# Design review: a minibinder against a bacterial DUF2200 domain-containing protein

The target is a bacterial DUF2200 domain-containing protein.

Target sequence: MATTKKVTRAAQAKTQAQASSARTAKTPAQADEKKRQRIFGYSFSSVYPLYLQKVEKKGRTREELDEVIAWLTGYRGRELAQVLEDRRDLETFFAQAPRMNPKMSLIQGVVCGVRVEELTDPLMQKIRYLDKLVDELAQGKAMEKILRA

Starting binder sequence: QKSFSESAEKYYEILVKLSPEAAEKLKKNGYSDDQIIELVKKMAEENTFMEMFEILDKYLKSQ

Backbone model:
């Protein structure tokens, strides 16, 4: 195993490149940025099947999922079909959304240990908004409560 | 066409795209492609996209 060499004393003493090759998240800002770029670069067409699996397992429908997406982003009909085919990443998906719903600011609560209204990165916040709404759909919440009025 | 096969294959593809390093570690630890697909399906049923991303990130840090 090569894994033990990356953290062994020999790696510490022998290679000046150990600092660069053993780069763990030495600065929180650098680690956060690398993580955000991985998330932002993920395609919406790959996220959608995950969401669909989750909501259908809980007895919700594709139509309800599509309505949530449309409510938040304006993607529906042909525009939704297009983004499911063209593999645009999440950054592009949200940047080119037909109309982000201004009522998205009414979305509050915790997703994955993070309170969505406290996020400062606008793109990360939009991703978390979508994640939160899909979670509510999977939890059985009524559509009228999910789609904030 | 490949309706049910499409469902299974898309979960494996999703894992590879989401965390290719996690996919490699799972295979090194003896999981077959079918076992990995079932794991991703189960994670997707219980978690959101961001939660799955965080689970895989923590898995890699523990390796």

All structures and outcomes here come from computation, and none is an experimental measurement.

## Helix 3 and the adjoining loop

The first mutant changes binder asparagine 47 to tryptophan and ranks worse than the starting design, which remains the parent sequence. Asn47, in the loop after helix 3, only grazes target Lys54. The mutant cannot be placed reliably on the target, so a poor fit of the bulky ring is only a guess.

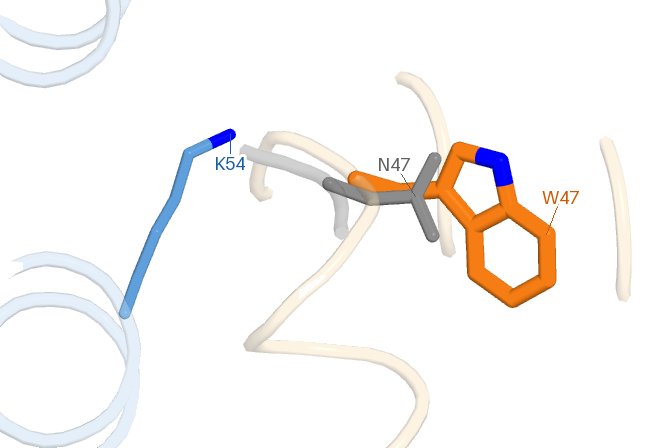
Asparagine 47 to tryptophan near target Lys54, with the old side chain gray, the new one orange and target residues blue. The close-ups each come from a single predicted structure, whose polar contacts are dashed; the description keeps to bonds found in a majority of the models.

Swapping alanine 44 to leucine in helix 3 leaves the ranking about level, and alanine stays. Ala44 rests against target Leu50 and Gln53. Leucine keeps the Leu50 contact and makes a backbone hydrogen bond to target Lys54, but the binder shifts and its Glu45 lets go of target Gln53. The gains and losses may cancel.

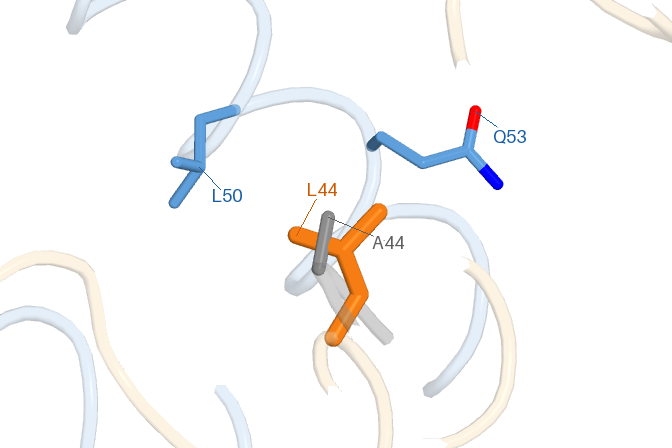
Alanine 44 to leucine, with target Leu50 and Gln53.

## The middle of helix 1

With isoleucine 14 to serine, the mutant ranks better and becomes the parent sequence. Ile14 lies against target Pro49 and Leu50. Serine gives up the former but hydrogen-bonds to the backbone of target Ser46, while its own backbone stays bonded to target Tyr42. A small hydroxyl appears to suit a spot where the target's main chain offers a polar partner.

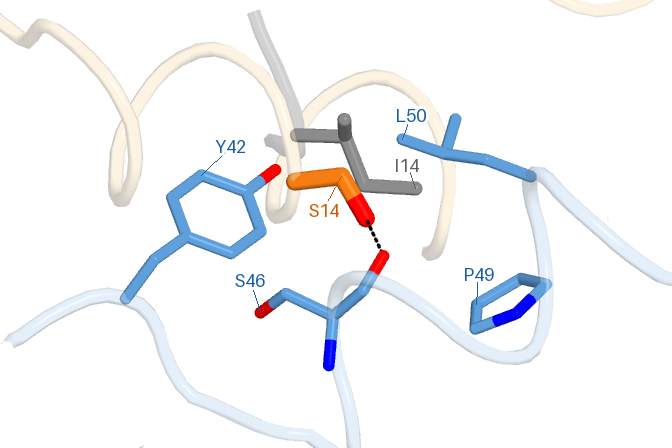
Isoleucine 14 to serine, with target Tyr42, Ser46, Pro49 and Leu50.

## The face of helix 4

A mutant combining methionine 50 to glutamate with aspartate 57 to glutamate ranks far worse and is dropped. In the parent sequence, Met50 sits among target Ile39, Val111, Cys112, Met124 and Arg128, while binder Asp57 hardly reaches target Lys35. No dependable complex emerges for the mutant. Burying a charge at position 50 could be costly, but this pair cannot separate the two swaps.

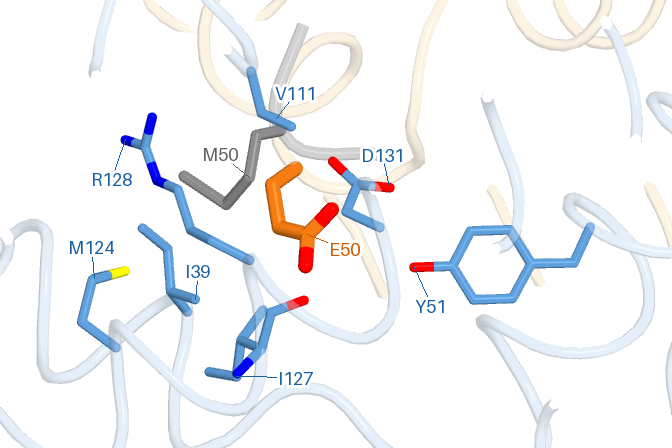
Methionine 50 to glutamate, overlaid on the parent's pose, with target residues including Ile39, Arg128 and Asp131.

Pairing phenylalanine 49 to proline with phenylalanine 53 to valine is far superior by the score, and both swaps carry forward. Binder Phe49 contacts target Tyr42, Val47, Tyr51 and Leu90, whereas proline sits on target Val47, Leu50 and Tyr51. Binder Phe53 lies along target Lys35, Arg38 and Ile39, whereas valine meets target Tyr42. The binder repositions, and its Leu18 gains contact with target Leu50 and takes over the backbone bond to Tyr42 from binder Ser14. Smaller nonpolar side chains may let the helix seat better, and proline often suits the start of a helix, but neither swap can be credited alone.

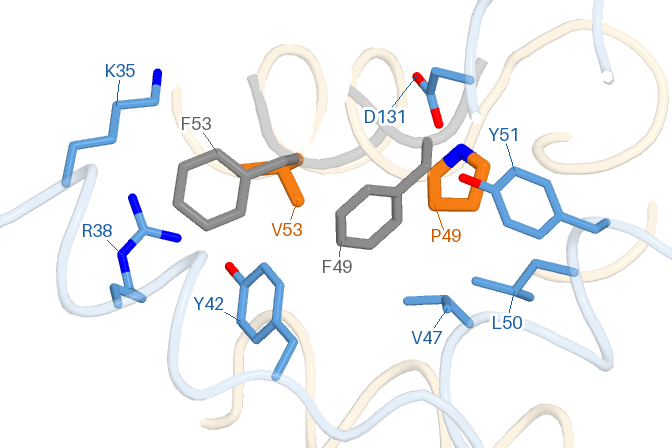
Phenylalanine 49 to proline and phenylalanine 53 to valine, with target residues including Tyr42, Val47, Leu50 and Tyr51.

On its own, methionine 50 to glutamate ranks far worse than this new parent sequence. Methionine touches target Ile39, Tyr42, Ile127, Arg128 and Asp131. Glutamate forms a salt bridge with Arg128, but loses Tyr42 and Ile127 and brings its negative charge close to Asp131, which also loses its hydrogen bond with binder Thr48. Repulsion and lost packing probably outweigh the new ion pair, and methionine stays.

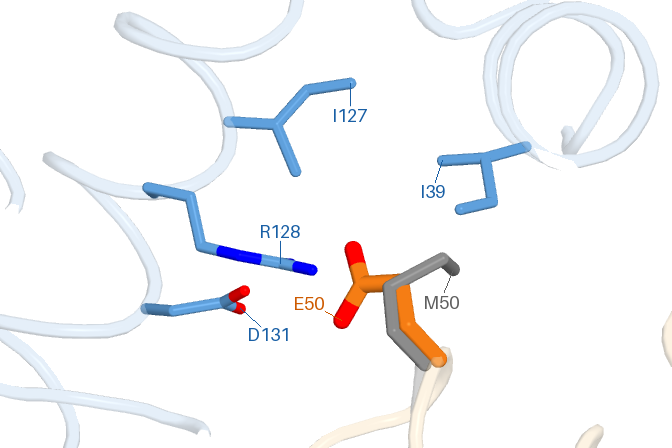
Methionine 50 to glutamate, with the parent overlaid on the new pose beside target Ile39, Ile127, Arg128 and Asp131.

Next door, glutamate 51 to glutamine is far inferior by the score and is discarded. Both side chains touch target Cys112, but only glutamate hydrogen-bonds to its backbone, and the mutant binder shifts. That bond may be an anchor that needs the stronger, charged acceptor.

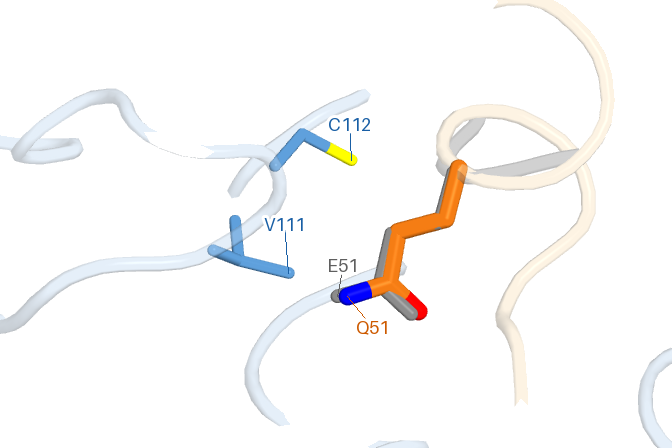
Glutamate 51 to glutamine, with the parent overlaid on the new pose beside target Val111 and Cys112.

## Along helix 1

Changing tyrosine 11 to glutamine ranks far worse, so tyrosine remains. Either residue hydrogen-bonds to target Gln53, but glutamine lacks the ring's contact with target Pro49, and binder Glu45 loses its own bond to Gln53. Aromatic rings pack well against proline, which suggests that hydrogen bonding is only part of this position's job.

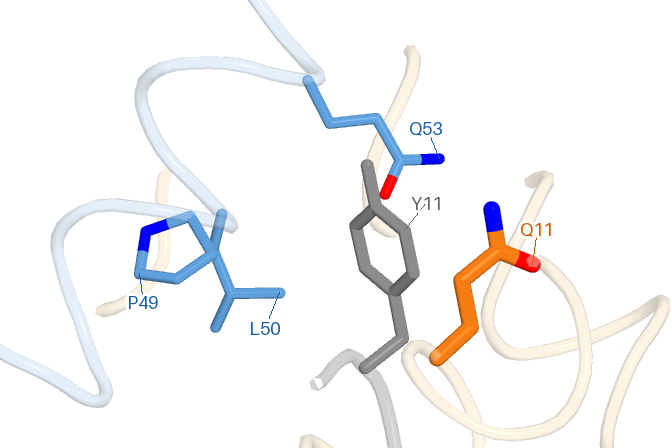
Tyrosine 11 to glutamine, with target Pro49, Leu50 and Gln53.

The leucine 18 to isoleucine mutant is inferior by the score and is set aside. It preserves the packing and backbone bond with target Tyr42 but no longer reaches target Leu50. The binder also moves, and its Asp57 loses a salt bridge to target Lys35. Branching closer to the backbone may keep isoleucine from spanning both nonpolar partners.

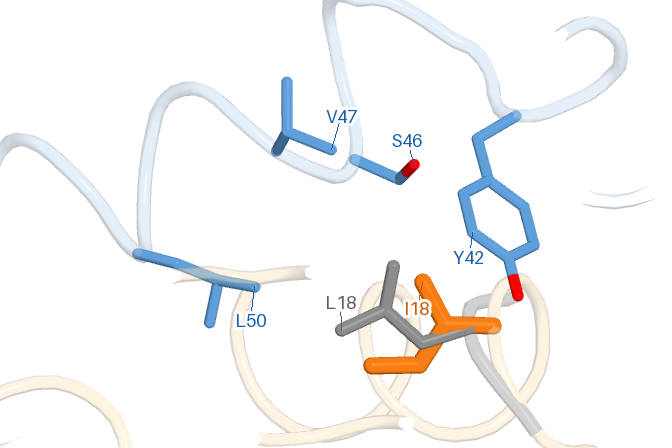
Leucine 18 to isoleucine, with target Tyr42, Ser46, Val47 and Leu50.

Swapping lysine 17 to serine ranks better, and this mutant becomes the parent sequence. Lysine simply leans on target Ser46, whereas serine forms a hydrogen bond with it. The benefit plausibly comes from trading a long, flexible chain for a short one with a defined polar partner.

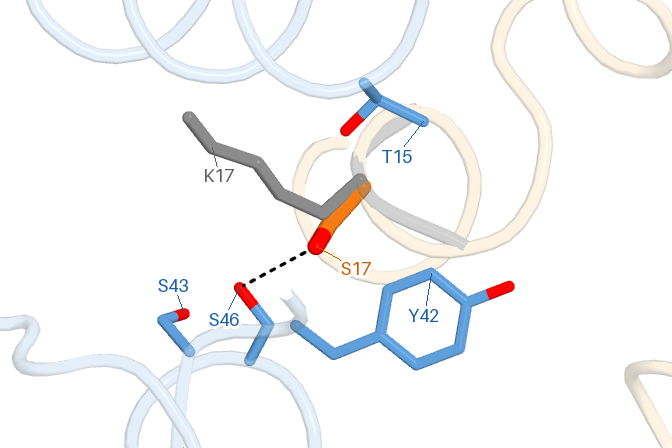
Lysine 17 to serine, with the parent overlaid on the new pose beside target Thr15, Tyr42, Ser43 and Ser46.

## Helices 4 and 2

Lysine 58 to glutamate, in helix 4, ranks about the same and is not adopted. Although the binder shifts, neither residue makes lasting contact with the target, which is consistent with the charge reversal mattering little.

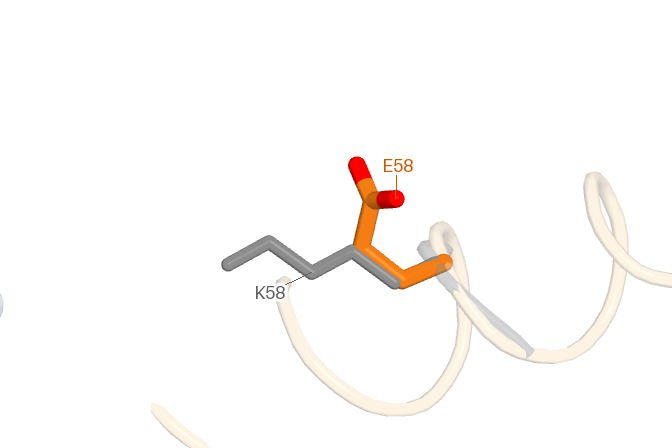
Lysine 58 to glutamate, with no target residue near enough to draw.

In helix 2, proline 20 to leucine proves far inferior by the score, and proline is retained. Pro20 has no stable partner on the target, yet the mutant's placement becomes uncertain. Contacts do not explain this; proline may help shape the turn out of helix 1.

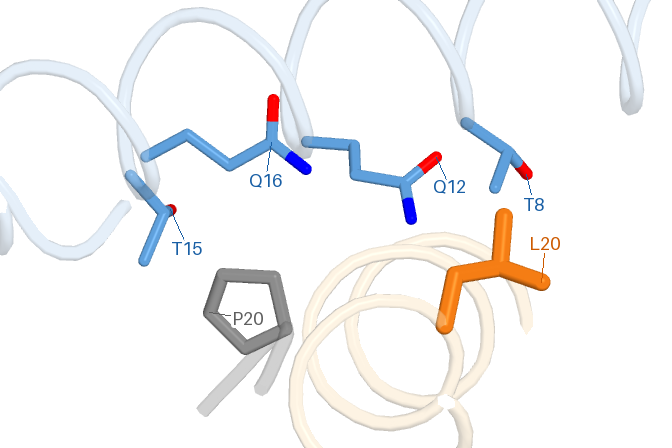
Proline 20 to leucine, overlaid on the parent's pose, with target Thr8, Gln12, Thr15 and Gln16.

Back in helix 4, methionine 50 to lysine ranks far worse and is rejected. Methionine nestles against target Ile39, Ile127, Arg128 and Asp131, while lysine yields no trustworthy arrangement. Since both charges fare badly, this site seems to prefer a neutral, hydrophobic chain despite its charged neighbours.

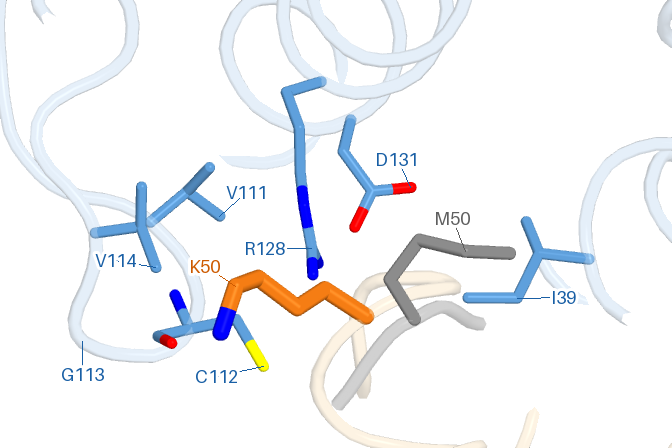
Methionine 50 to lysine, overlaid on the parent's pose, with target residues including Ile39, Arg128 and Asp131.

## The flank of helix 1

The ranking is essentially unchanged by glutamate 13 to glutamine, so the parent sequence stands. Binder Glu13 only brushes target Arg87, and glutamine finds no consistent partner. There is apparently little here to lose.

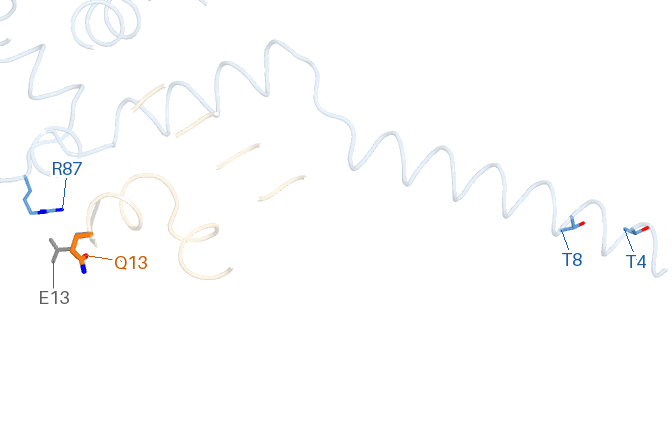
Glutamate 13 to glutamine, with target Thr4, Thr8 and Arg87.

## The start of helix 4

With proline 49 to serine, the mutant is far inferior by the score and is not kept. Proline fits against target Val47, Leu50 and Tyr51, but the serine mutant has no convincing docked position. A hydroxyl is probably a poor substitute for the ring on this hydrophobic patch.

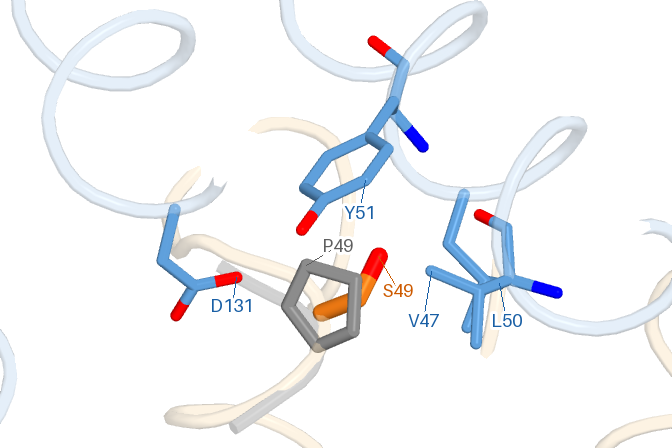
Proline 49 to serine, overlaid on the parent's pose, with target Val47, Leu50, Tyr51 and Asp131.

Proline 49 to glycine ranks far worse too, leaving proline in place. Again the complex is uncertain. Glycine has no side chain to cover the same patch and loosens the backbone, so lost packing, lost rigidity or both could be responsible.

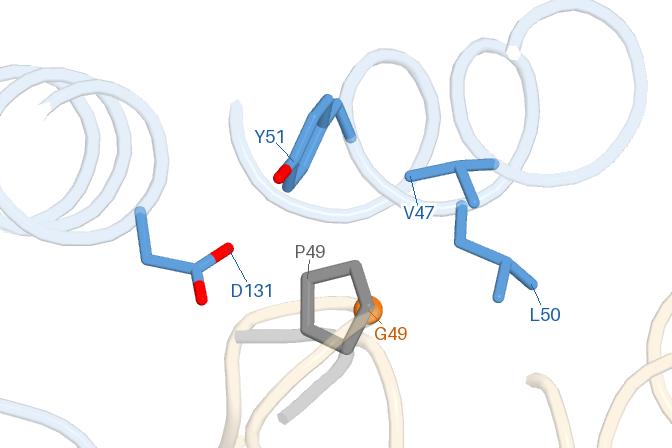
Proline 49 to glycine, with target Val47, Leu50, Tyr51 and Asp131.

## The amino-terminal loop and helix 1

Together, serine 3 to threonine in the loop and glutamate 9 to tyrosine in helix 1 rank on a par with the parent sequence, and neither carries forward. Neither position holds a steady contact with the target before or after, which probably accounts for the tie.

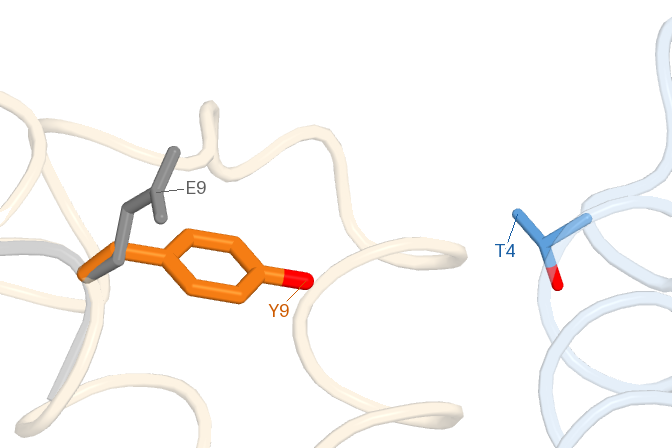
Glutamate 9 to tyrosine, with target Thr4.

## The interface as a whole

The best design carries isoleucine 14 to serine, lysine 17 to serine, phenylalanine 49 to proline and phenylalanine 53 to valine. It ranks far better than the start, and its interface is predicted with confidence.

Final binder sequence: QKSFSESAEKYYESLVSLSPEAAEKLKKNGYSDDQIIELVKKMAEENTPMEMVEILDKYLKSQ

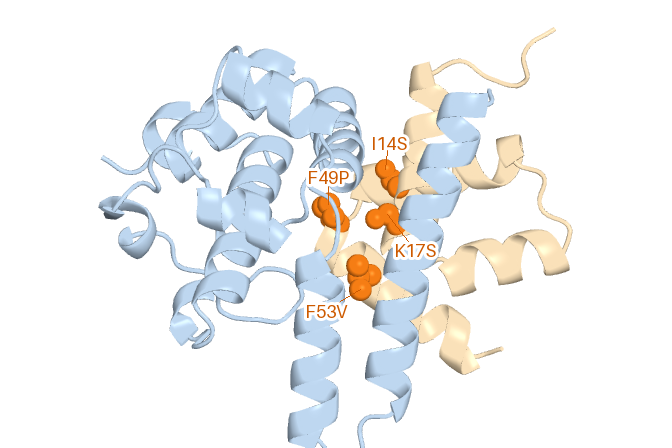
The final complex, with the target pale blue, the binder pale orange and side chains that differ from the start as orange spheres.

The predictions favor compact nonpolar residues over the target's Tyr42, Val47, Leu50 and Tyr51 patch: binder Pro49 and Val53, introduced together, alongside Leu18. They also favor an uncharged, hydrophobic Met50 on the binder, facing target Ile39 and Ile127.

Around that core, the preferred binder residues are serines at 14 and 17 for hydrogen bonds to target Ser46, tyrosine at 11 to engage target Pro49 and Gln53, and glutamate at 51 for the backbone of target Cys112. The model also bonds binder Thr48 to target Asp131 and pairs binder Glu54 and Asp57 with target Lys35 and Arg38, though no single swap tests these.

The predictions disfavor either charge at binder position 50, serine or glycine at 49, glutamine at 11 or 51, isoleucine at 18 and tryptophan at 47. Swaps with little target contact often change little, but binder Pro20 is worth keeping even without a partner on the target.